# Substitutions in a nanobody against a DUF4397 domain protein

The target is a DUF4397 domain-containing protein from Leptolyngbyaceae, possibly one domain of it: MAAIYVVIHNQNDVAMSSINGELILVLVARDGAIEAQQPVDIRTATATFQDVPAGNYTIVARHPDLTPTETRYDVGVAENAILGVRYTYNEAQRRLLLIETEMRFLP

The starting binder is a 116-residue nanobody: QLQLVESGGGLVQAGGSMRLSCAASGSIAGLSMGWHRQAPGKQRELVAAIQGESTYYDDSVKGRFTISRDNTKNTVYLQMNSLKVEDTAVYYCARRAIAEGPRTYWGQGTQVTVSS

The two are predicted to dock like this:
């Protein structure tokens, strides 16, 4: 089993959790099916998915006021690991700048 | 704690070039590393980032700046060409941590001043 940890930041590395009063939604999909989804935490802009199977995932950040409104990122998640994903947006333009990932293996 | 030390800043005329270096105290292989800058009276902003072979550049520096890394020397570079007065800022090297929690580890910064 593995875990996926997603965070949304603006260009100044500050948590960016909502736009126009609506929280950014994170979805994780495997084999073409949504495994789980949750809005990010309003304070930290994080979404955490515990006890997920290892495999090939599509991570999605979604909000109607983002450009693009839906950002998809394909990534492999190893057994006994934590995958971290950061989406960075320009907050004023609401435009995606970069996606970064980091995987940490558990003993 | 990974320590980051920037060098290579200074005074340069507009149109000139400068290379910044960031020496890390340990391995940077596989890490997301970046350069940020803070101009007087402004917030610190992401300029460029590198992870593996993937690179990112802010629109204001695309085509003029190049980020690179040497994993054997644990060093990240920022090559800055066609410098403009608006590039004047303190430049910070950063380790952009994700899986240990969302935080960024900063160097002390190096001043870049572009004169007209």
């Amino acid at each position: 089993m593995a875990a996926i940890y997603v965070v949304i930041h603006n260009q100044n590395d500050v948590a960016m959790s909502s736009i126009n009063g609506e929280l950014i939604l994170v979805l994780v999909a495997r084999d073409g099916a949504i495994e789980a989804q949750q809005p990010v935490d309003i304070r930290t802009a994080t979404a955490t998915f515990q006890d997920v199977p290892a495999g090939n995932y599509t991570i999605v950040a979604r909000h109607p006021d983002l450009t693009p409104t839906e950002t998809r990122y394909d990534v492999g998640v190893a057994e006994n690991a934590i995958l971290g994903v950061r989406y960075t947006y320009n907050e004023a333009q609401r435009r995606l700048l970069l996606i970064e990932t980091e995987m940490r293996f558990l003993p | 704690q990974l320590q980051l030390v920037e060098s290579g800043g200074g005074l340069v005329q507009a149109g000139g070039s400068m290379r910044l270096s960031c020496a890390a105290s340990g391995s940077i292989a596989g890490l997301s590393m970046g350069w940020h800058r803070q101009a007087p009276g402004k917030q610190r902003e992401l300029v460029a980032a590198i992870q593996g072979e993937s690179t990112y550049y802010d629109d204001s520096v695309k085509g003029r700046f190049t980020i690179s890394r040497d994993n054997t020397k644990n060093t990240v570079y920022l090559q800055m060409n066609s410098l403009k007065v608006e590039d004047t800022a303190v430049y910070y090297c950063a380790r952009r941590a994700i899986a240990e929690g969302p935080r960024t580890y900063w160097g002390q910064g190096t001043q870049v001043t572009v004169s007209s």

The site lies mainly on the target's β-strands. It combines the target's charged R86, E100 and E102 with its more hydrophobic Y5, V7, L97 and L98. The nanobody approaches chiefly through CDR3, its third binding loop, with support from CDR1, CDR2 and the framework.

All structures here are predicted, and every change in binding is a model's assessment of them rather than a measurement. Residues are numbered sequentially along each chain, not by an antibody scheme. Substitutions are always in the binder, and each mutant is compared with the current lead, the best design so far.

## R96E, A97E and A99G

With R96E, A97E and A99G in CDR3, computed binding goes down sharply. In the starting design, binder R96 forms salt bridges with target D13 and E100, the A97 backbone hydrogen-bonds to target R86, and binder A99 rests against target E102. The mutant cannot be placed reliably on the target. Adding acids near an acidic surface plausibly causes repulsion, though no single substitution can be blamed. The starting design remains the lead.

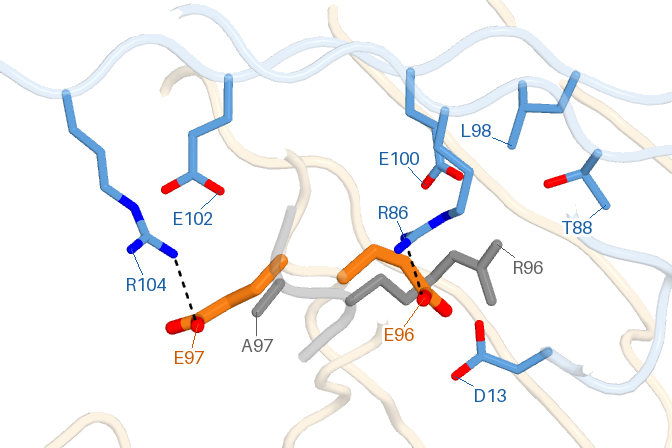
R96E and A97E, with old side chains in gray, new ones in orange, and target residues including D13, R86, E100 and E102 in blue. In every panel, a dashed line is a polar contact in that particular model; some don't hold up in repeat predictions, and the text doesn't count them.

## Q51N

Computed binding goes up with Q51N in CDR2. Asparagine keeps glutamine's amide on a shorter side chain, and both hydrogen-bond to the backbone of target T101. Elsewhere, binder R96 gains a backbone hydrogen bond to target R86, and binder P102 reaches target H9. The shorter link may let the nanobody settle more favorably. This mutant becomes the current lead.

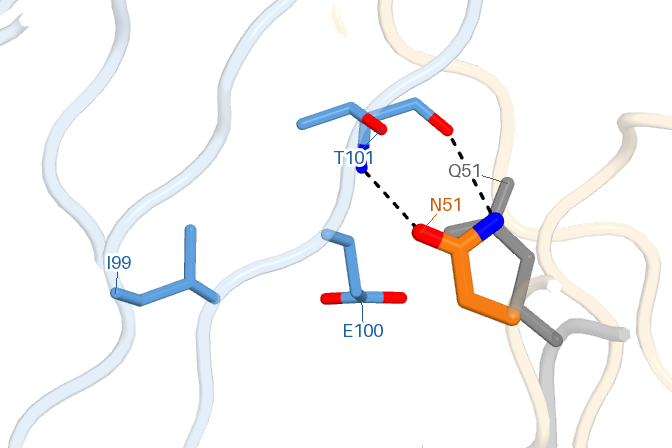
Q51N beside target I99, E100 and T101.

## S54T, Y56F and A97E

Combining S54T and Y56F in CDR2 with A97E in CDR3 leaves computed binding about the same. Position 54 has no lasting contact before or after. Phenylalanine lies against target L97 and L98 as tyrosine does, suggesting that the hydroxyl is dispensable, and binder E97 keeps the backbone bond to target R86. The salt bridge from binder D59 to target R95 disappears, perhaps offset by new hydrogen bonds elsewhere. None of these substitutions is kept.

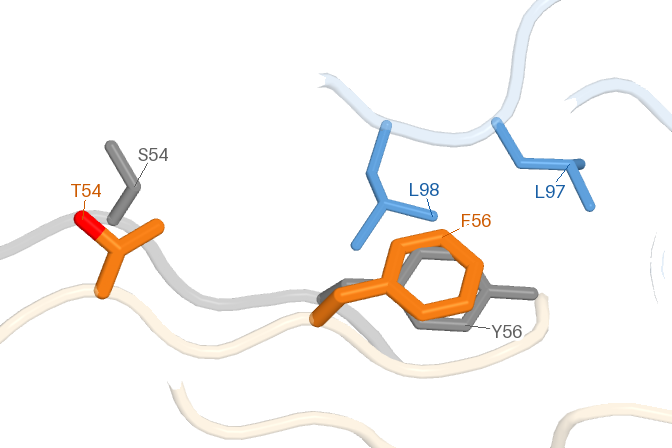
Y56F and S54T with target L97 and L98.

## R96I

R96I in CDR3 lowers computed binding. Isoleucine lies against target R86 but cannot replace arginine's salt bridges to target D13 and E100. The backbone hydrogen bonds from binder positions 96 and 97 to target R86 also go. Arginine's pairing with the acids appears to outweigh the cost of sitting near the target's own positive R86, and the lead retains it.

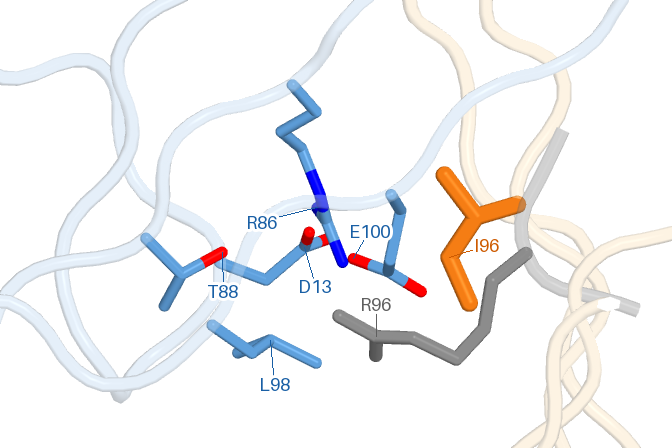
R96I among target D13, R86 and E100.

## L31K, N51Q and A97E

Computed binding holds roughly steady with L31K, N51Q and A97E. In CDR1, lysine forms a salt bridge with target E102 where leucine has no stable contact. Binder Q51 still bonds to the target T101 backbone, while position 97 loses its backbone bond to target R86. Since N51Q reverses a favorable substitution, the new salt bridge may be offsetting a loss, but the effects cannot be separated. The lead is unchanged.

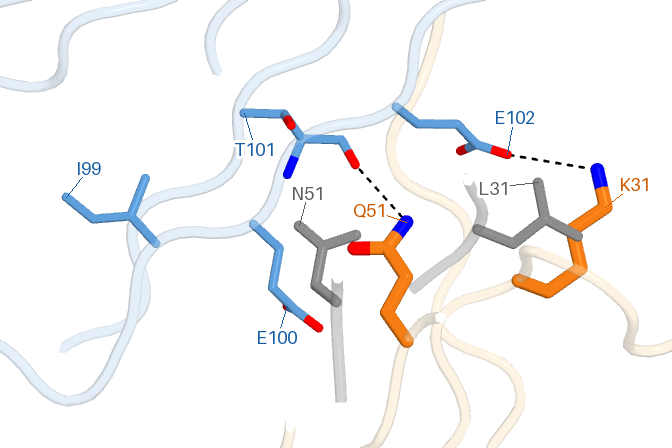
N51Q and L31K alongside target I99, E100, T101 and E102.

## G30N, R96D and A97Y

G30N in CDR1, together with R96D and A97Y in CDR3, sends computed binding far down. In the lead, binder G30 only grazes target T101 and E102, while binder R96 and A97 engage the charged center of the site. The mutant yields no dependable bound structure. An acid again replaces the arginine facing target D13 and E100, so repulsion is a reasonable suspect, although added bulk at 30 or 97 could contribute. The set is discarded.

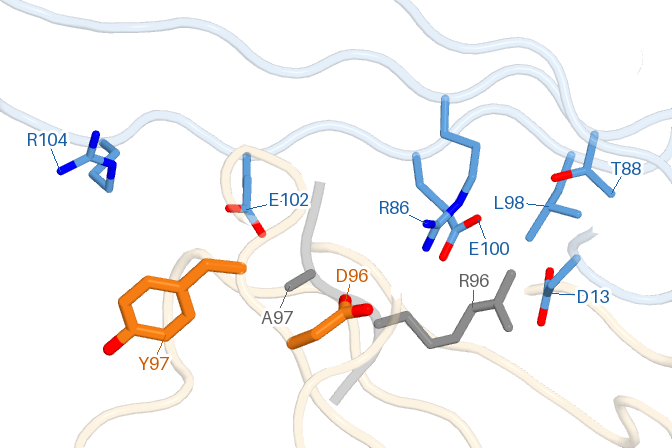
R96D and A97Y laid onto the earlier design's pose, near target D13, R86, E100 and E102.

## A97D

With A97D alone, computed binding goes down. This CDR3 position loses its backbone bond to target R86 and now holds a negative charge near target E102. Binder I98 also loses its backbone bond to that glutamate, so repulsion may be displacing the loop. Glutamate at 97 is tolerated in two earlier combinations, perhaps because its longer side chain can turn away or because the other substitutions compensate. Alanine stays.

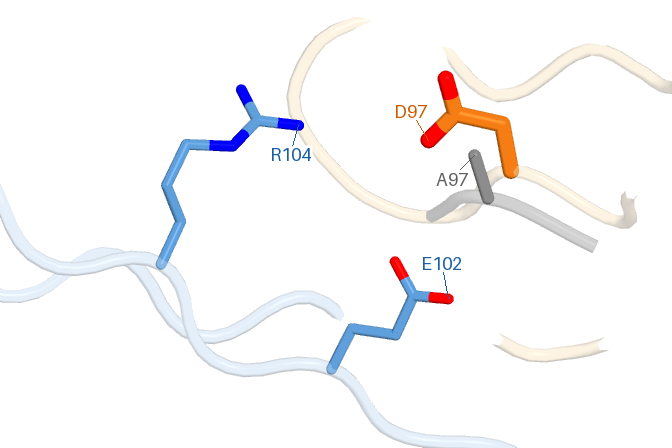
A97D near target E102 and R104.

## S32D

S32D in CDR1 makes little difference to computed binding. Serine touches and hydrogen-bonds to target E100. Aspartate instead forms a salt bridge with target R86, while bringing its negative charge close to target E100. Where opposite charges sit side by side on a target, attraction and repulsion can cancel, as they may here. The lead keeps serine.

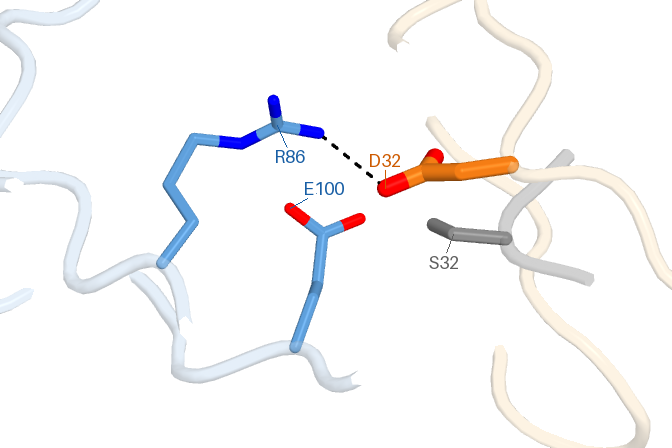
S32D with target R86 and E100.

## Y56M

Computed binding falls with Y56M in CDR2. Methionine still contacts target L97 and L98, but a flexible chain probably covers them less effectively than a flat ring. The salt bridge from binder D59 to target R95 is also lost, although the mutant containing Y56F loses it without a net penalty. Methionine is not carried forward.

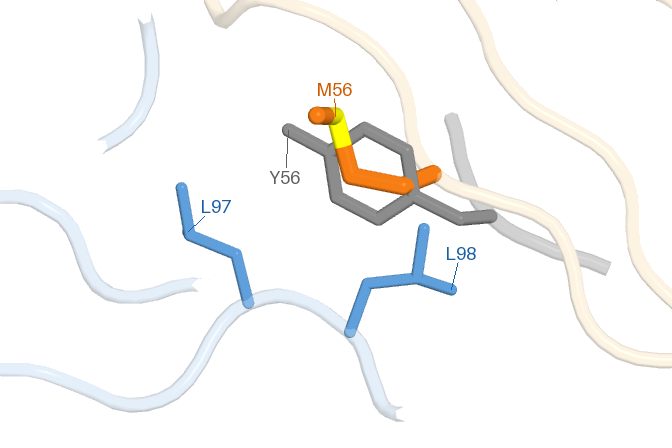
Y56M against target L97 and L98.

## Y56L

Y56L at the same position also reduces computed binding. Leucine keeps tyrosine's partners, target L97 and L98, and binder K62 now sits near the like-charged target R95. Taken with the methionine and phenylalanine results, this suggests that the patch prefers an aromatic ring and that hydrophobicity alone is not enough. Tyrosine remains in the lead.

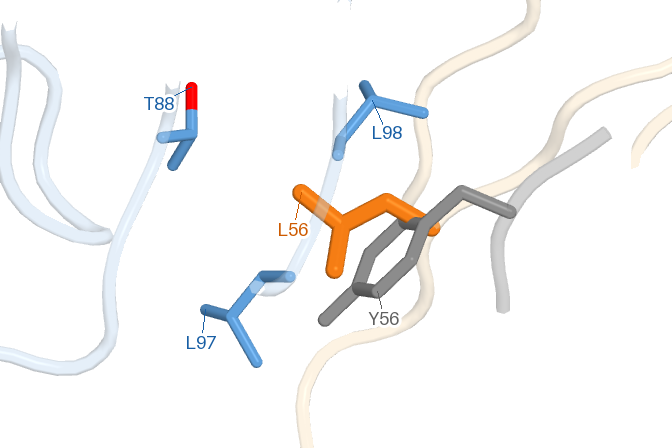
Y56L with target T88, L97 and L98.

## A97H, I98Q and A99R

When CDR3 carries A97H, I98Q and A99R, computed binding goes down. Histidine loses alanine's backbone bond to target R86. Binder I98 nestles among target G84 to R86 and E100 to E102, whereas glutamine retains only the contact with target R86. Arginine at 99 merely brushes target Y5, and the backbone bonds from positions 98 and 99 to target E102 vanish. The whole segment seems to loosen, with no one substitution clearly responsible. The lead stands.

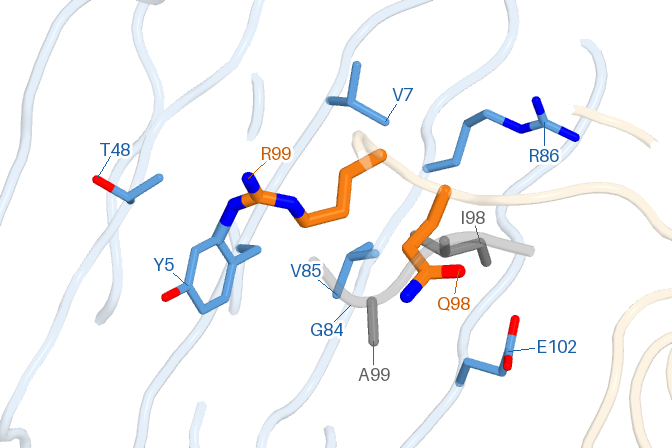
I98Q and A99R among target Y5, V7, G84, V85, R86 and E102.

## S32N

Computed binding is essentially unchanged by S32N. This CDR1 residue trades serine's hydrogen bond to target E100 for one to the target T101 backbone. Together with S32D, the result suggests that several small polar side chains can find a partner here. The substitution is not kept.

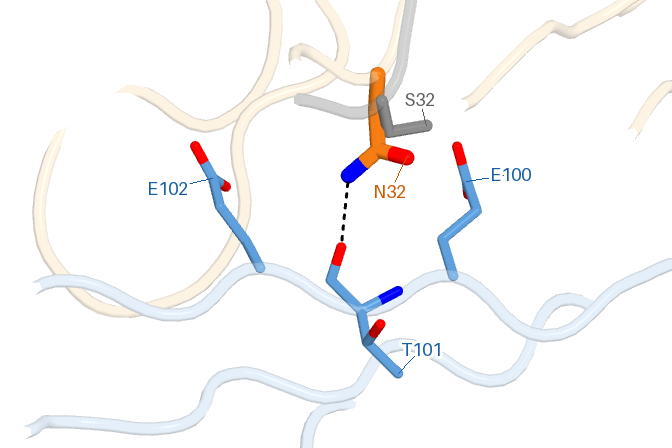
S32N beside target E100, T101 and E102.

## S32K, G101I and P102L

With S32K in CDR1 and G101I and P102L in CDR3, computed binding drops steeply. In the lead, binder S32 bonds to target E100, binder G101 skims target Y5, and binder P102 sits against target Y5, V7 and H9. The mutant's placement is too uncertain to supply new contacts. Every substitution adds bulk, and replacing glycine and proline alters the shapes a backbone can adopt, so crowding or a reshaped loop could be responsible. None is retained.

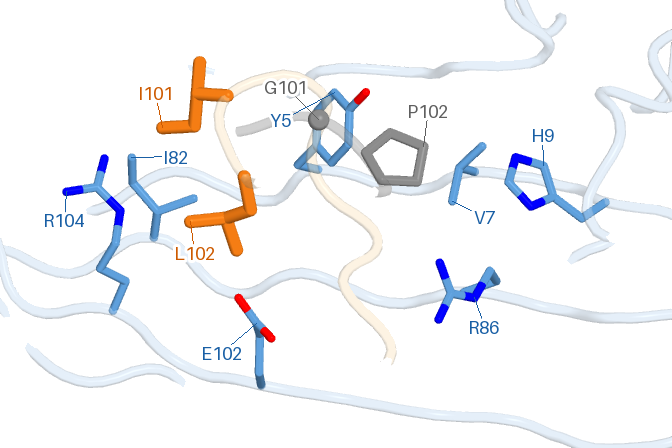
P102L and G101I laid onto the earlier design's pose, with target residues including Y5, V7 and H9.

## N51S, A99L and P102G

N51S in CDR2, with A99L and P102G in CDR3, raises computed binding. Serine preserves the hydrogen bond to the target T101 backbone and fits closely against target E100 and T101. Leucine keeps alanine's contacts with target E102 and extends to target Y5, I82, G84 and R104. Glycine gives up proline's contacts with target Y5, V7 and H9. Elsewhere, the backbones of binder G30 and target M103 become hydrogen-bonded, while binder D59 loses its salt bridge.

Leucine covering a partly hydrophobic patch is a plausible source of the gain, but a closer fit at 51 or a more flexible loop could matter too. All three substitutions enter the current lead.

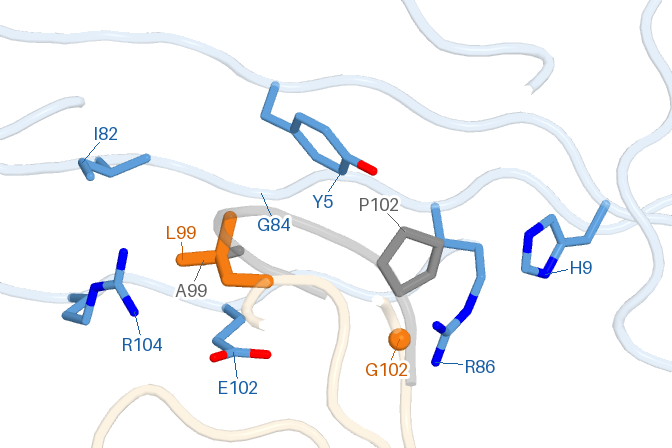
A99L and P102G among target Y5, H9, I82, G84, E102 and R104.

## R95K

R95K at the base of CDR3 leaves computed binding about level. The binder's arginine forms a salt bridge with target E102, whereas lysine finds no consistent partner despite carrying the same charge. That salt bridge apparently contributes little overall, a reminder that a visible contact need not be an important one. The lead keeps arginine.

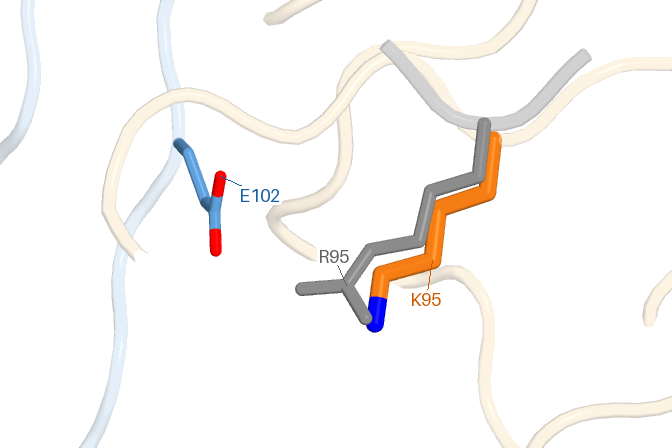
Binder R95K near target E102.

## R96A

Computed binding goes down with R96A. Alanine removes the salt bridge to target E100 and leaves only glancing contacts. As with R96I, CDR3 positions 96 and 97 lose their backbone bonds to target R86. Arginine therefore seems both to supply a complementary charge and to position the neighboring backbone. It stays in the lead.

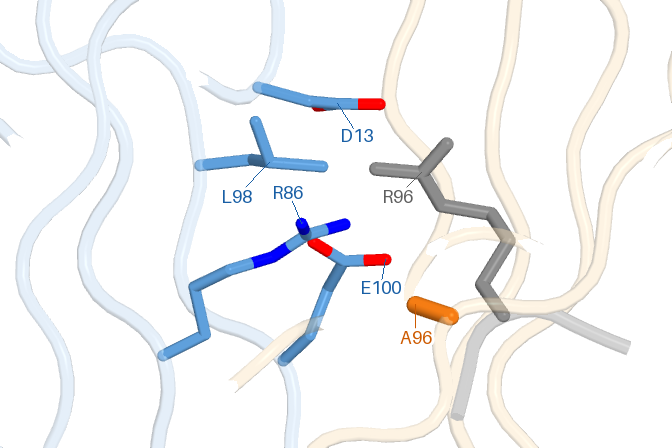
R96A with target D13, R86, L98 and E100.

## I98S

After I98S in CDR3, computed binding stays about the same. Serine loses isoleucine's contacts with target Y5 and R86, but remains against target G84, V85 and T101 and keeps the backbone bond to target E102. It also adds a hydrogen bond to the target E100 backbone, which may compensate for the smaller contact surface. The lead retains isoleucine.

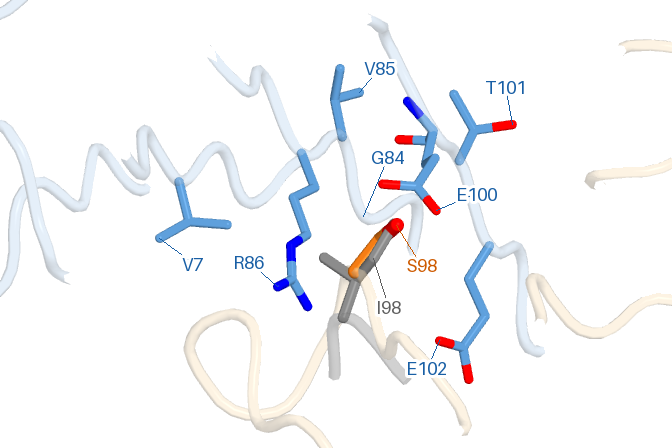
I98S among target G84, V85, R86, E100, T101 and E102.

## The final design: Q51S, A99L and P102G

The best design overall carries Q51S, reached by way of asparagine, together with A99L and P102G. Its computed binding is far above that of the start, and its interface is predicted with confidence.

Its sequence is: QLQLVESGGGLVQAGGSMRLSCAASGSIAGLSMGWHRQAPGKQRELVAAISGESTYYDDSVKGRFTISRDNTKNTVYLQMNSLKVEDTAVYYCARRAILEGGRTYWGQGTQVTVSS

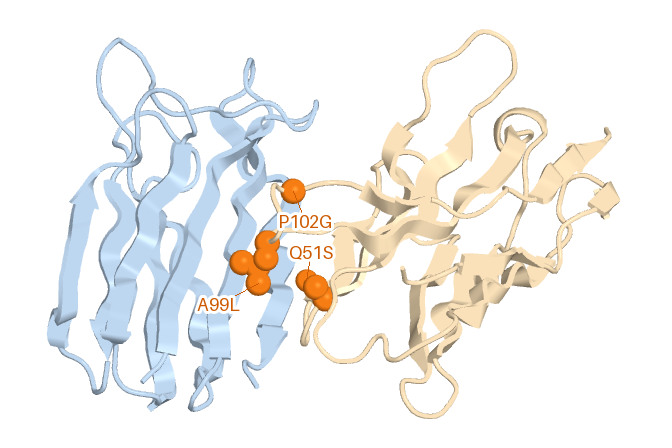
The whole final complex, with the target in pale blue, the binder in pale orange and the side chains that differ from the start as orange spheres.

## What this target wants from a binder

The predictions favor a CDR3 whose backbone at positions 96 to 99 hydrogen-bonds to target R86 and E102. The clearest side-chain preference is for arginine at 96, facing target E100. Alanine suits 97, and 98 accepts either isoleucine or a hydrogen-bonding serine. Leucine at 99, reaching toward target Y5 and I82, is favored as part of a set with serine at 51 and glycine at 102.

In CDR2, the predictions favor a short polar residue at 51 that bonds to the target T101 backbone, and an aromatic ring at 56 over target L97 and L98. Binder position 32 accepts several small polar residues, and 95 accepts lysine as well as arginine.

The changes predicted to be worth avoiding are removing the arginine at 96, placing aspartate at 97, and exchanging the ring at 56 for methionine or leucine. Replacing 97 to 99 together with large polar residues also fares poorly. The largest computed losses come from combinations that put an acid at 96 or add bulk at 32, 101 and 102 at once.